Mutations in a minibinder against a DUF952 protein

The target was a DUF952 domain-containing protein from Rachicladosporium.

Target sequence: MATLRFWYKILDKAPPKPIPRTLPLSPLDAKDGFIHLSVASQIPITAGKFFSASSSLWVLQIQREKLVGRFDFPPPYGEVCPHLHDSEEGLGSNNVVDVIEMRRAATEEWKDVPAMAKLEN

Starting binder sequence: NEAMEEALKEFEEDVKEWPLEILEEILEAIKKAKSKPEGLNIIGRVMIKHGGFSALEFILGVDESEPEELKLLEELFDRMKELLEKEIERKRSQ

All structures and outcomes described here were computed predictions, and none was tested by experiment.

The first mutant carried I59W in the binder's fourth helix, where Ile59 lay against target Lys49 and Phe50. In the prediction, it seemed to bind far less strongly than the parent sequence. No reliable binding arrangement emerged, perhaps because the indole was too bulky for this site.

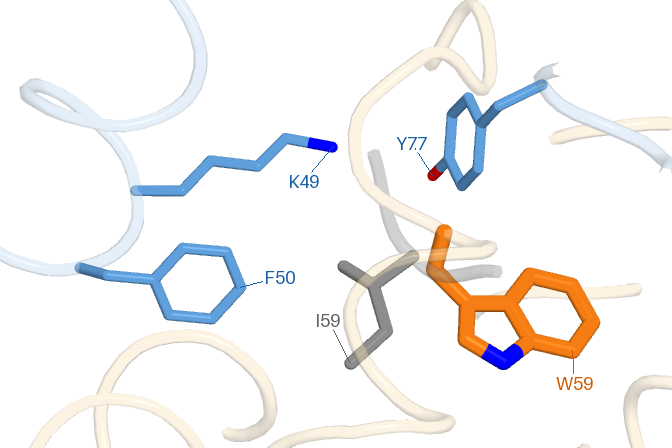
I59W beside target Lys49, Phe50 and Tyr77, with the old side chain gray, the new one orange and target residues blue. Throughout, dashed lines are the polar contacts of just the one model drawn; the text goes by what most predictions agree on, which may be fewer bonds.

R45L was paired with G51S. Arg45, in the third helix, touched target Phe50 and hydrogen-bonded to Ser52 and the Lys49 backbone, while the binder's loop residue Gly51 grazed target Pro27, Leu28 and Lys31. Grafting both mutations onto the parent sequence greatly loosened its predicted grip. The complex could not be modelled with confidence, and neither mutation could be blamed alone.

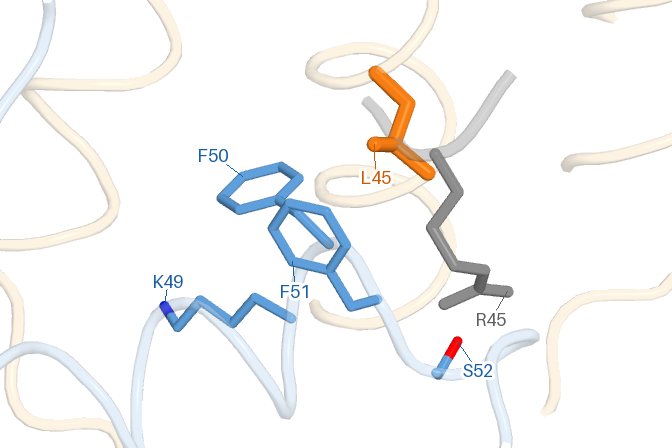
R45L with target Lys49, Phe50, Phe51 and Ser52.

R45T replaced the same arginine with threonine. This mutant was expected to far surpass the parent sequence in binding, and it became the new parent. Thr45 rested on target Phe50 and hydrogen-bonded to the Lys49 and Phe50 backbones. Binder Phe53 also reached target Phe50, although binder Glu17 lost its salt bridge to target Lys31. A short hydroxyl-bearing side chain probably allowed a closer fit than the long, flexible arginine.

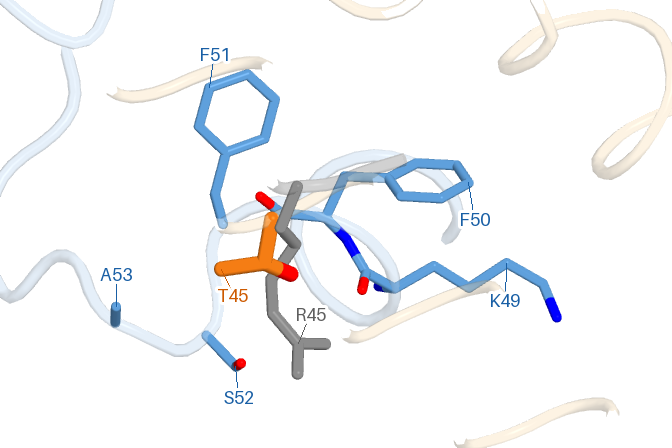
R45T with target Lys49, Phe50, Phe51, Ser52 and Ala53.

L56F and L60D altered the fourth helix, where both leucines touched target Phe50, and Leu60 also met Thr46 and Lys49. According to the prediction, the pair made the binder worse at holding the target. Phe56 contacted target Leu28 and Phe50, and Asp60 hydrogen-bonded to target Gln42, Thr46 and Lys49, but binder Thr45 and Phe53 no longer packed against Phe50. The new polar bonds apparently did not repay the disturbed packing.

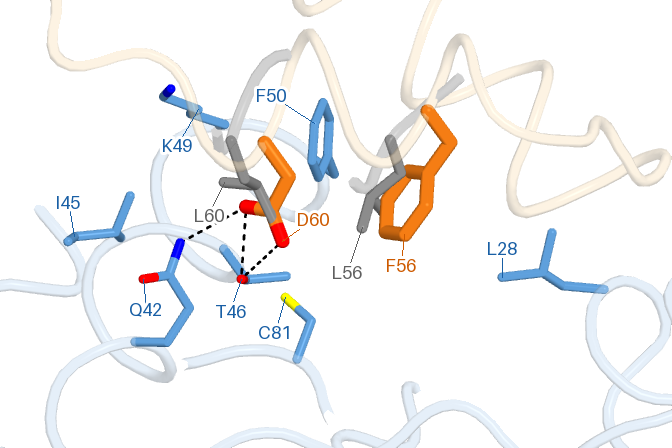
L56F and L60D with target Leu28, Gln42, Thr46, Lys49 and Phe50.

F58W and G61V lay in the same helix, where Phe58 only brushed target Tyr77 and Gly61 had no lasting contact. On evaluation, this mutant was predicted to bind more strongly than the parent sequence, and both mutations were kept. Trp58 and Val61 each settled against target Pro76 and Tyr77. Fuller nonpolar coverage of these rings probably helped, though the credit could not be divided.

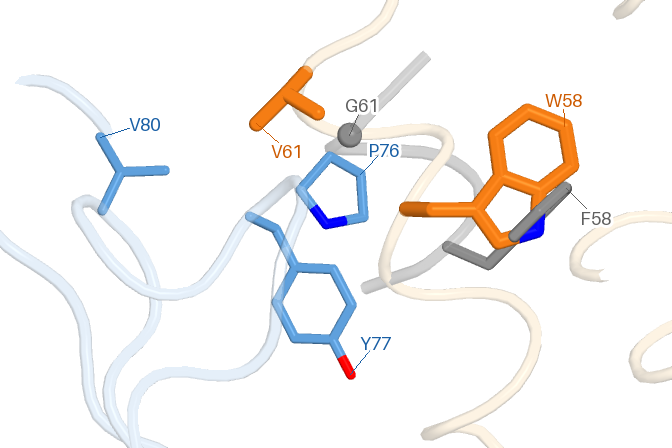
F58W and G61V with target Pro76, Tyr77 and Val80.

L60D was then made alone, replacing a leucine that touched target Lys49 and Phe50. The modelled mutant engaged the target less strongly than the parent sequence did. Asp60 again hydrogen-bonded to target Gln42, Thr46 and Lys49, while binder Val61 left target Pro76. Stripping water from a carboxylate probably cost more than those bonds returned.

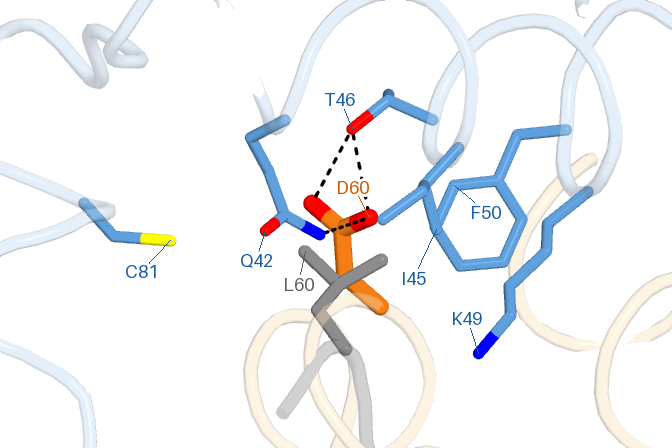
L60D with target Gln42, Thr46, Lys49 and Phe50.

V62L changed a loop valine that had no stable contact with the target. The mutant's computed binding appeared far weaker than that of the parent sequence. Leu62 found no partner either, but binder Phe53 lost target Leu28 and Phe50, and binder Glu57 lost its hydrogen bond to target His36 while gaining contact with Cys81. The effect was presumably indirect.

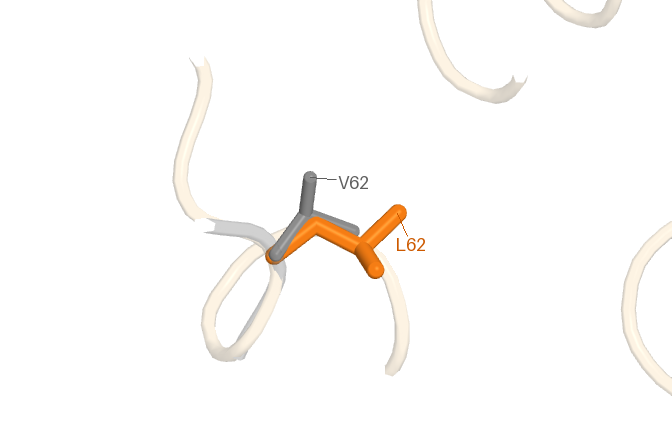
V62L, with no target residue near enough to draw.

L56F was next combined with V62L, at positions that both lacked steady target contacts in the parent sequence. Adding the pair loosened the predicted grip. Neither new residue engaged the target, but binder Val61 lost target Pro76 and binder Glu64 lost its salt bridge to target Lys49. The contacts did not establish why this setback was milder than that of V62L alone.

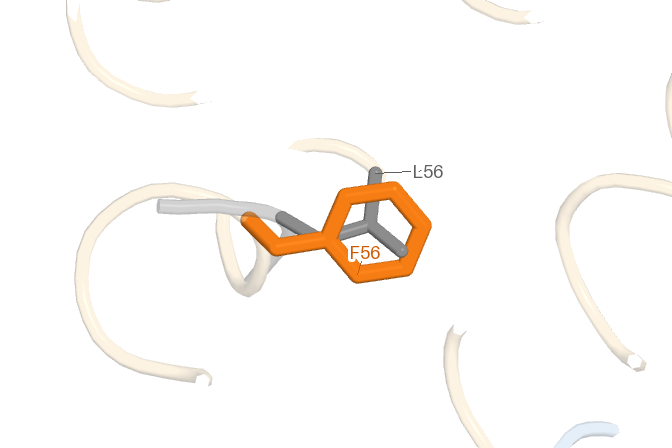
L56F, with no target residue within drawing range.

N41V and V61W replaced Asn41, which lay in the third helix against target Lys49, and Val61, which covered target Pro76 and Tyr77. Given these mutations, the binder was expected to fall far short of the parent sequence in binding. It took up no dependable position on the target. Tryptophan may have crowded a site that suited valine, but N41V could also have been responsible.

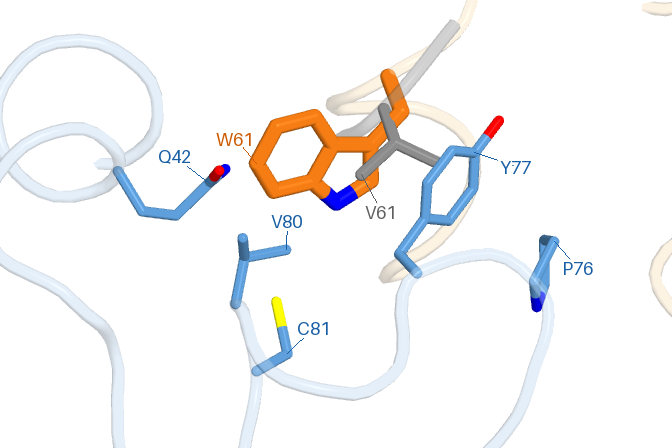
V61W with target Gln42, Pro76, Tyr77, Val80 and Cys81.

I48F enlarged a third-helix residue that rested on target Phe50. The prediction was that it made the binder worse at holding the target. Phe48 reached target Leu28, Phe50 and Phe51, but binder Trp58 left target Pro76 and Tyr77, and binder Glu57 lost its bond to target His36. The ring seemed to improve local packing at the expense of the fourth helix.

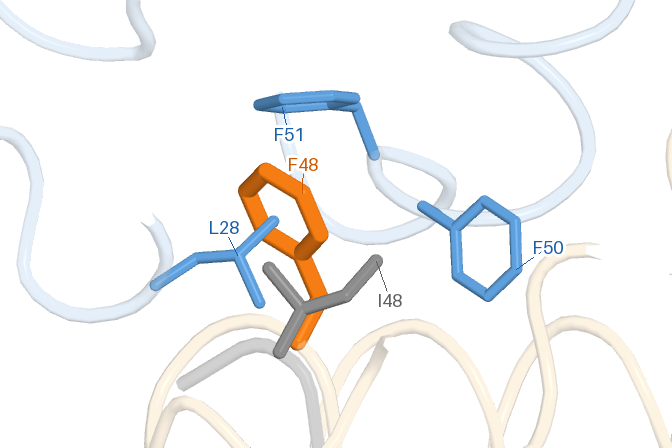
I48F with target Leu28, Phe50 and Phe51.

L60F put an aromatic ring in place of the leucine touching target Lys49 and Phe50. When evaluated, this mutant was predicted to bind far more weakly than the parent sequence. Phe60 kept those partners and added target Gln42, Thr46 and Cys81, so the contacts did not explain the loss. Taken with L60D, it suggested that the site favored both leucine's shape and its nonpolar character.

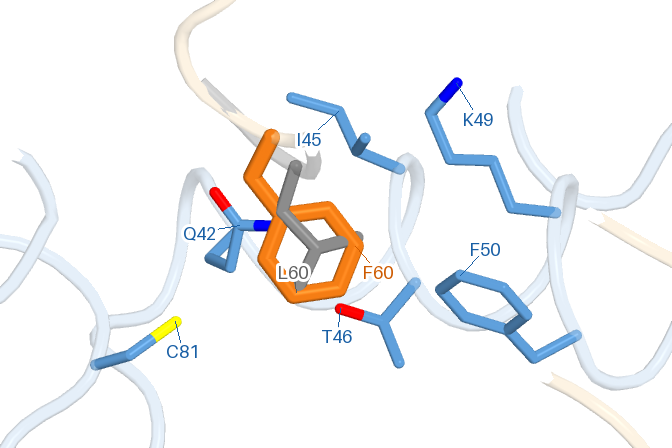
L60F with target Gln42, Thr46, Lys49, Phe50 and Cys81.

F53Y added a hydroxyl to the loop phenylalanine lying against target Leu28 and Phe50. In the model, the mutant engaged the target far less strongly than the parent sequence did. Tyr53 held no lasting contact, the binder shifted, and its Val61 lost target Pro76. The hydroxyl was probably hard to accommodate on this nonpolar patch.

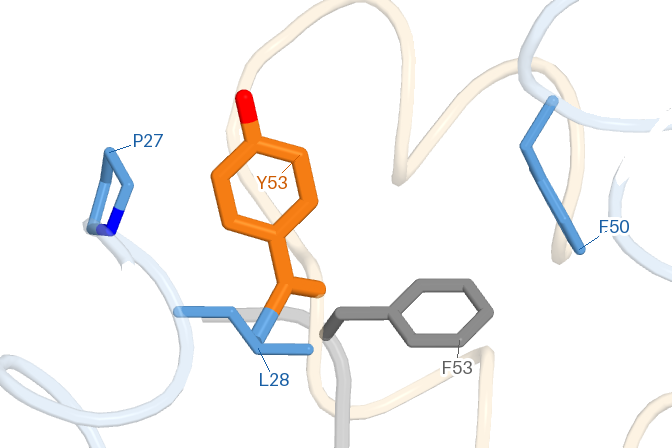
F53Y with target Pro27, Leu28 and Phe50.

K49Q removed the charge from the binder's own Lys49, a third-helix residue that skimmed target Pro27. By prediction, the mutant seemed to bind less strongly than the parent sequence. Gln49 touched that proline just as lightly, and the contacts offered no explanation.

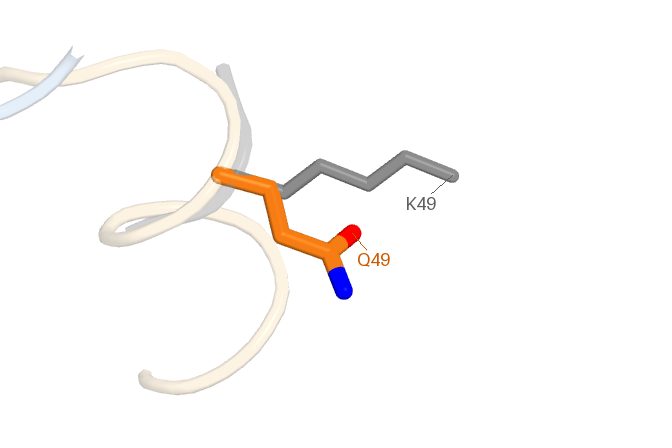
K49Q, with no target residue close enough to show.

E57G removed a fourth-helix side chain that hydrogen-bonded to target His36 and His83 and leaned on Tyr77. Introducing it into the parent sequence greatly weakened the computed grip. Gly57 made only a backbone hydrogen bond to target Tyr77, while binder Phe53 and Trp58 lost target Leu28 and Tyr77, respectively. The carboxylate was probably an anchor, and glycine may also have destabilized the helix.

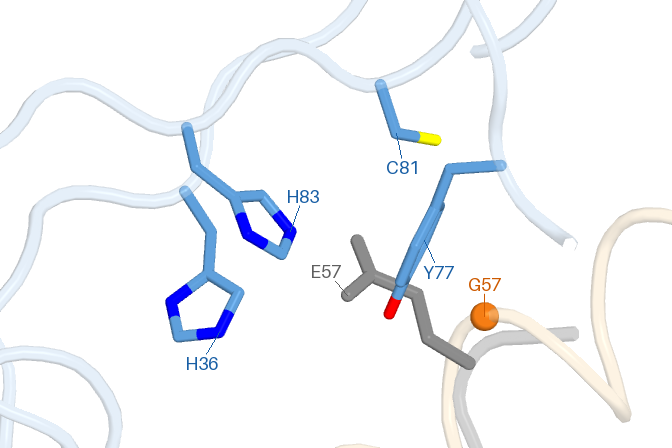
E57G with target His36, Tyr77, Cys81 and His83.

H50I came together with L56F. His50, in the third helix, grazed target Lys31, and Leu56 had no steady partner. This mutant was expected to roughly equal the parent sequence in binding, and it was not adopted. Neither new side chain held a target contact, which probably explained the tolerance.

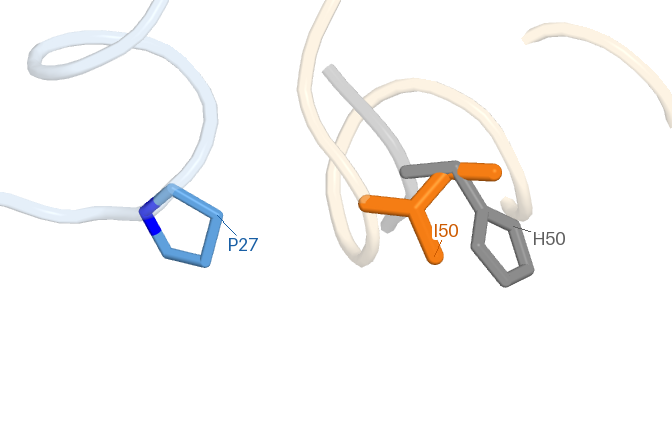
H50I with target Pro27.

A3L lengthened a first-helix alanine that had no persistent contact with the target. According to the prediction, it made the binder better at holding the target, and it was kept. Leu3 reached target Pro76, probably extending the nonpolar cover supplied by binder Trp58 and Val61.

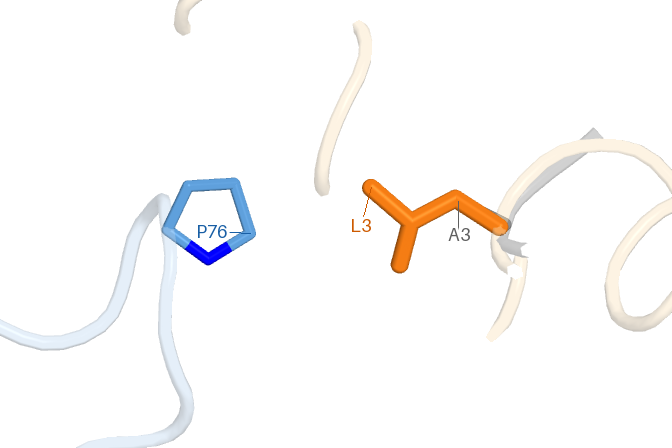
A3L with target Pro76.

G52L and L60P replaced the binder's Gly52, a loop residue that lightly touched target Lys31 and Asp32, and its Leu60, which lay in the fourth helix against target Phe50. Once evaluated, this mutant was predicted to bind far more weakly than the parent sequence. The model could not place it reliably on the target. Proline may have distorted the helix, or leucine may have strained a loop shaped around glycine, but the two effects could not be separated.

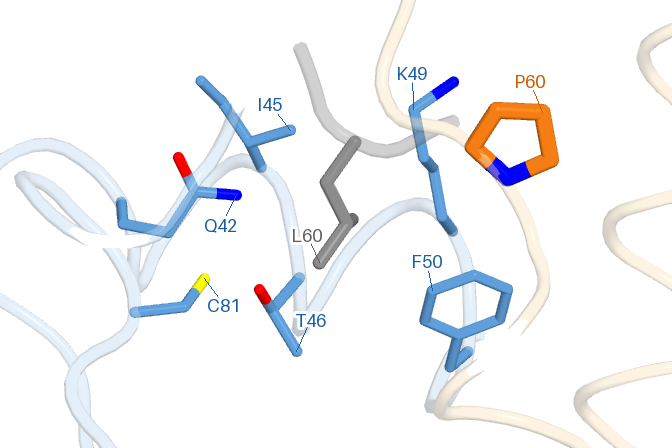
L60P with target Gln42, Ile45, Thr46, Lys49, Phe50 and Cys81, the mutant superimposed on the parent's bound position.

The best design carried A3L, R45T, F58W and G61V. Its interface was modelled with confidence, and it was predicted to bind far better than the starting binder.

Final binder sequence: NELMEEALKEFEEDVKEWPLEILEEILEAIKKAKSKPEGLNIIGTVMIKHGGFSALEWILVVDESEPEELKLLEELFDRMKELLEKEIERKRSQ

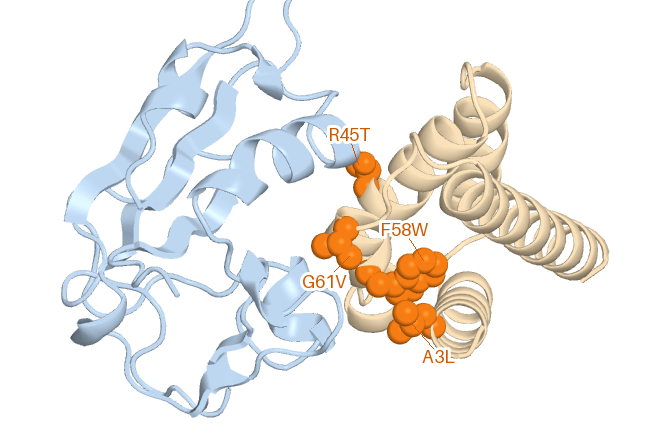
The final complex, with the target pale blue, the binder pale orange and side chains that differ from the start as orange spheres.

Overall, the predictions favored close nonpolar packing on either side of a polar anchor, binder Glu57, whose carboxylate bonded to target His36 and His83. On one side, binder Ile48, Phe53, Ile59 and Leu60 surrounded target Phe50, with Ile48 and Phe53 also covering target Leu28, while the short, polar Thr45 of the binder bonded to the target backbone. On the other, binder Leu3, Trp58 and Val61 covered target Pro76 and Tyr77. Binder Glu17 and Glu64 added salt bridges to target Lys31 and Lys49, respectively.

The predictions disfavored aromatic replacements at binder positions 48, 59 and 60, aspartate at 60, tyrosine at 53 and glycine at 57. They also favored keeping binder Lys49 and Val62, despite their scant contact with the target. Added bulk tended to help where it reached sparsely covered surface, and to hurt where a side chain already fitted.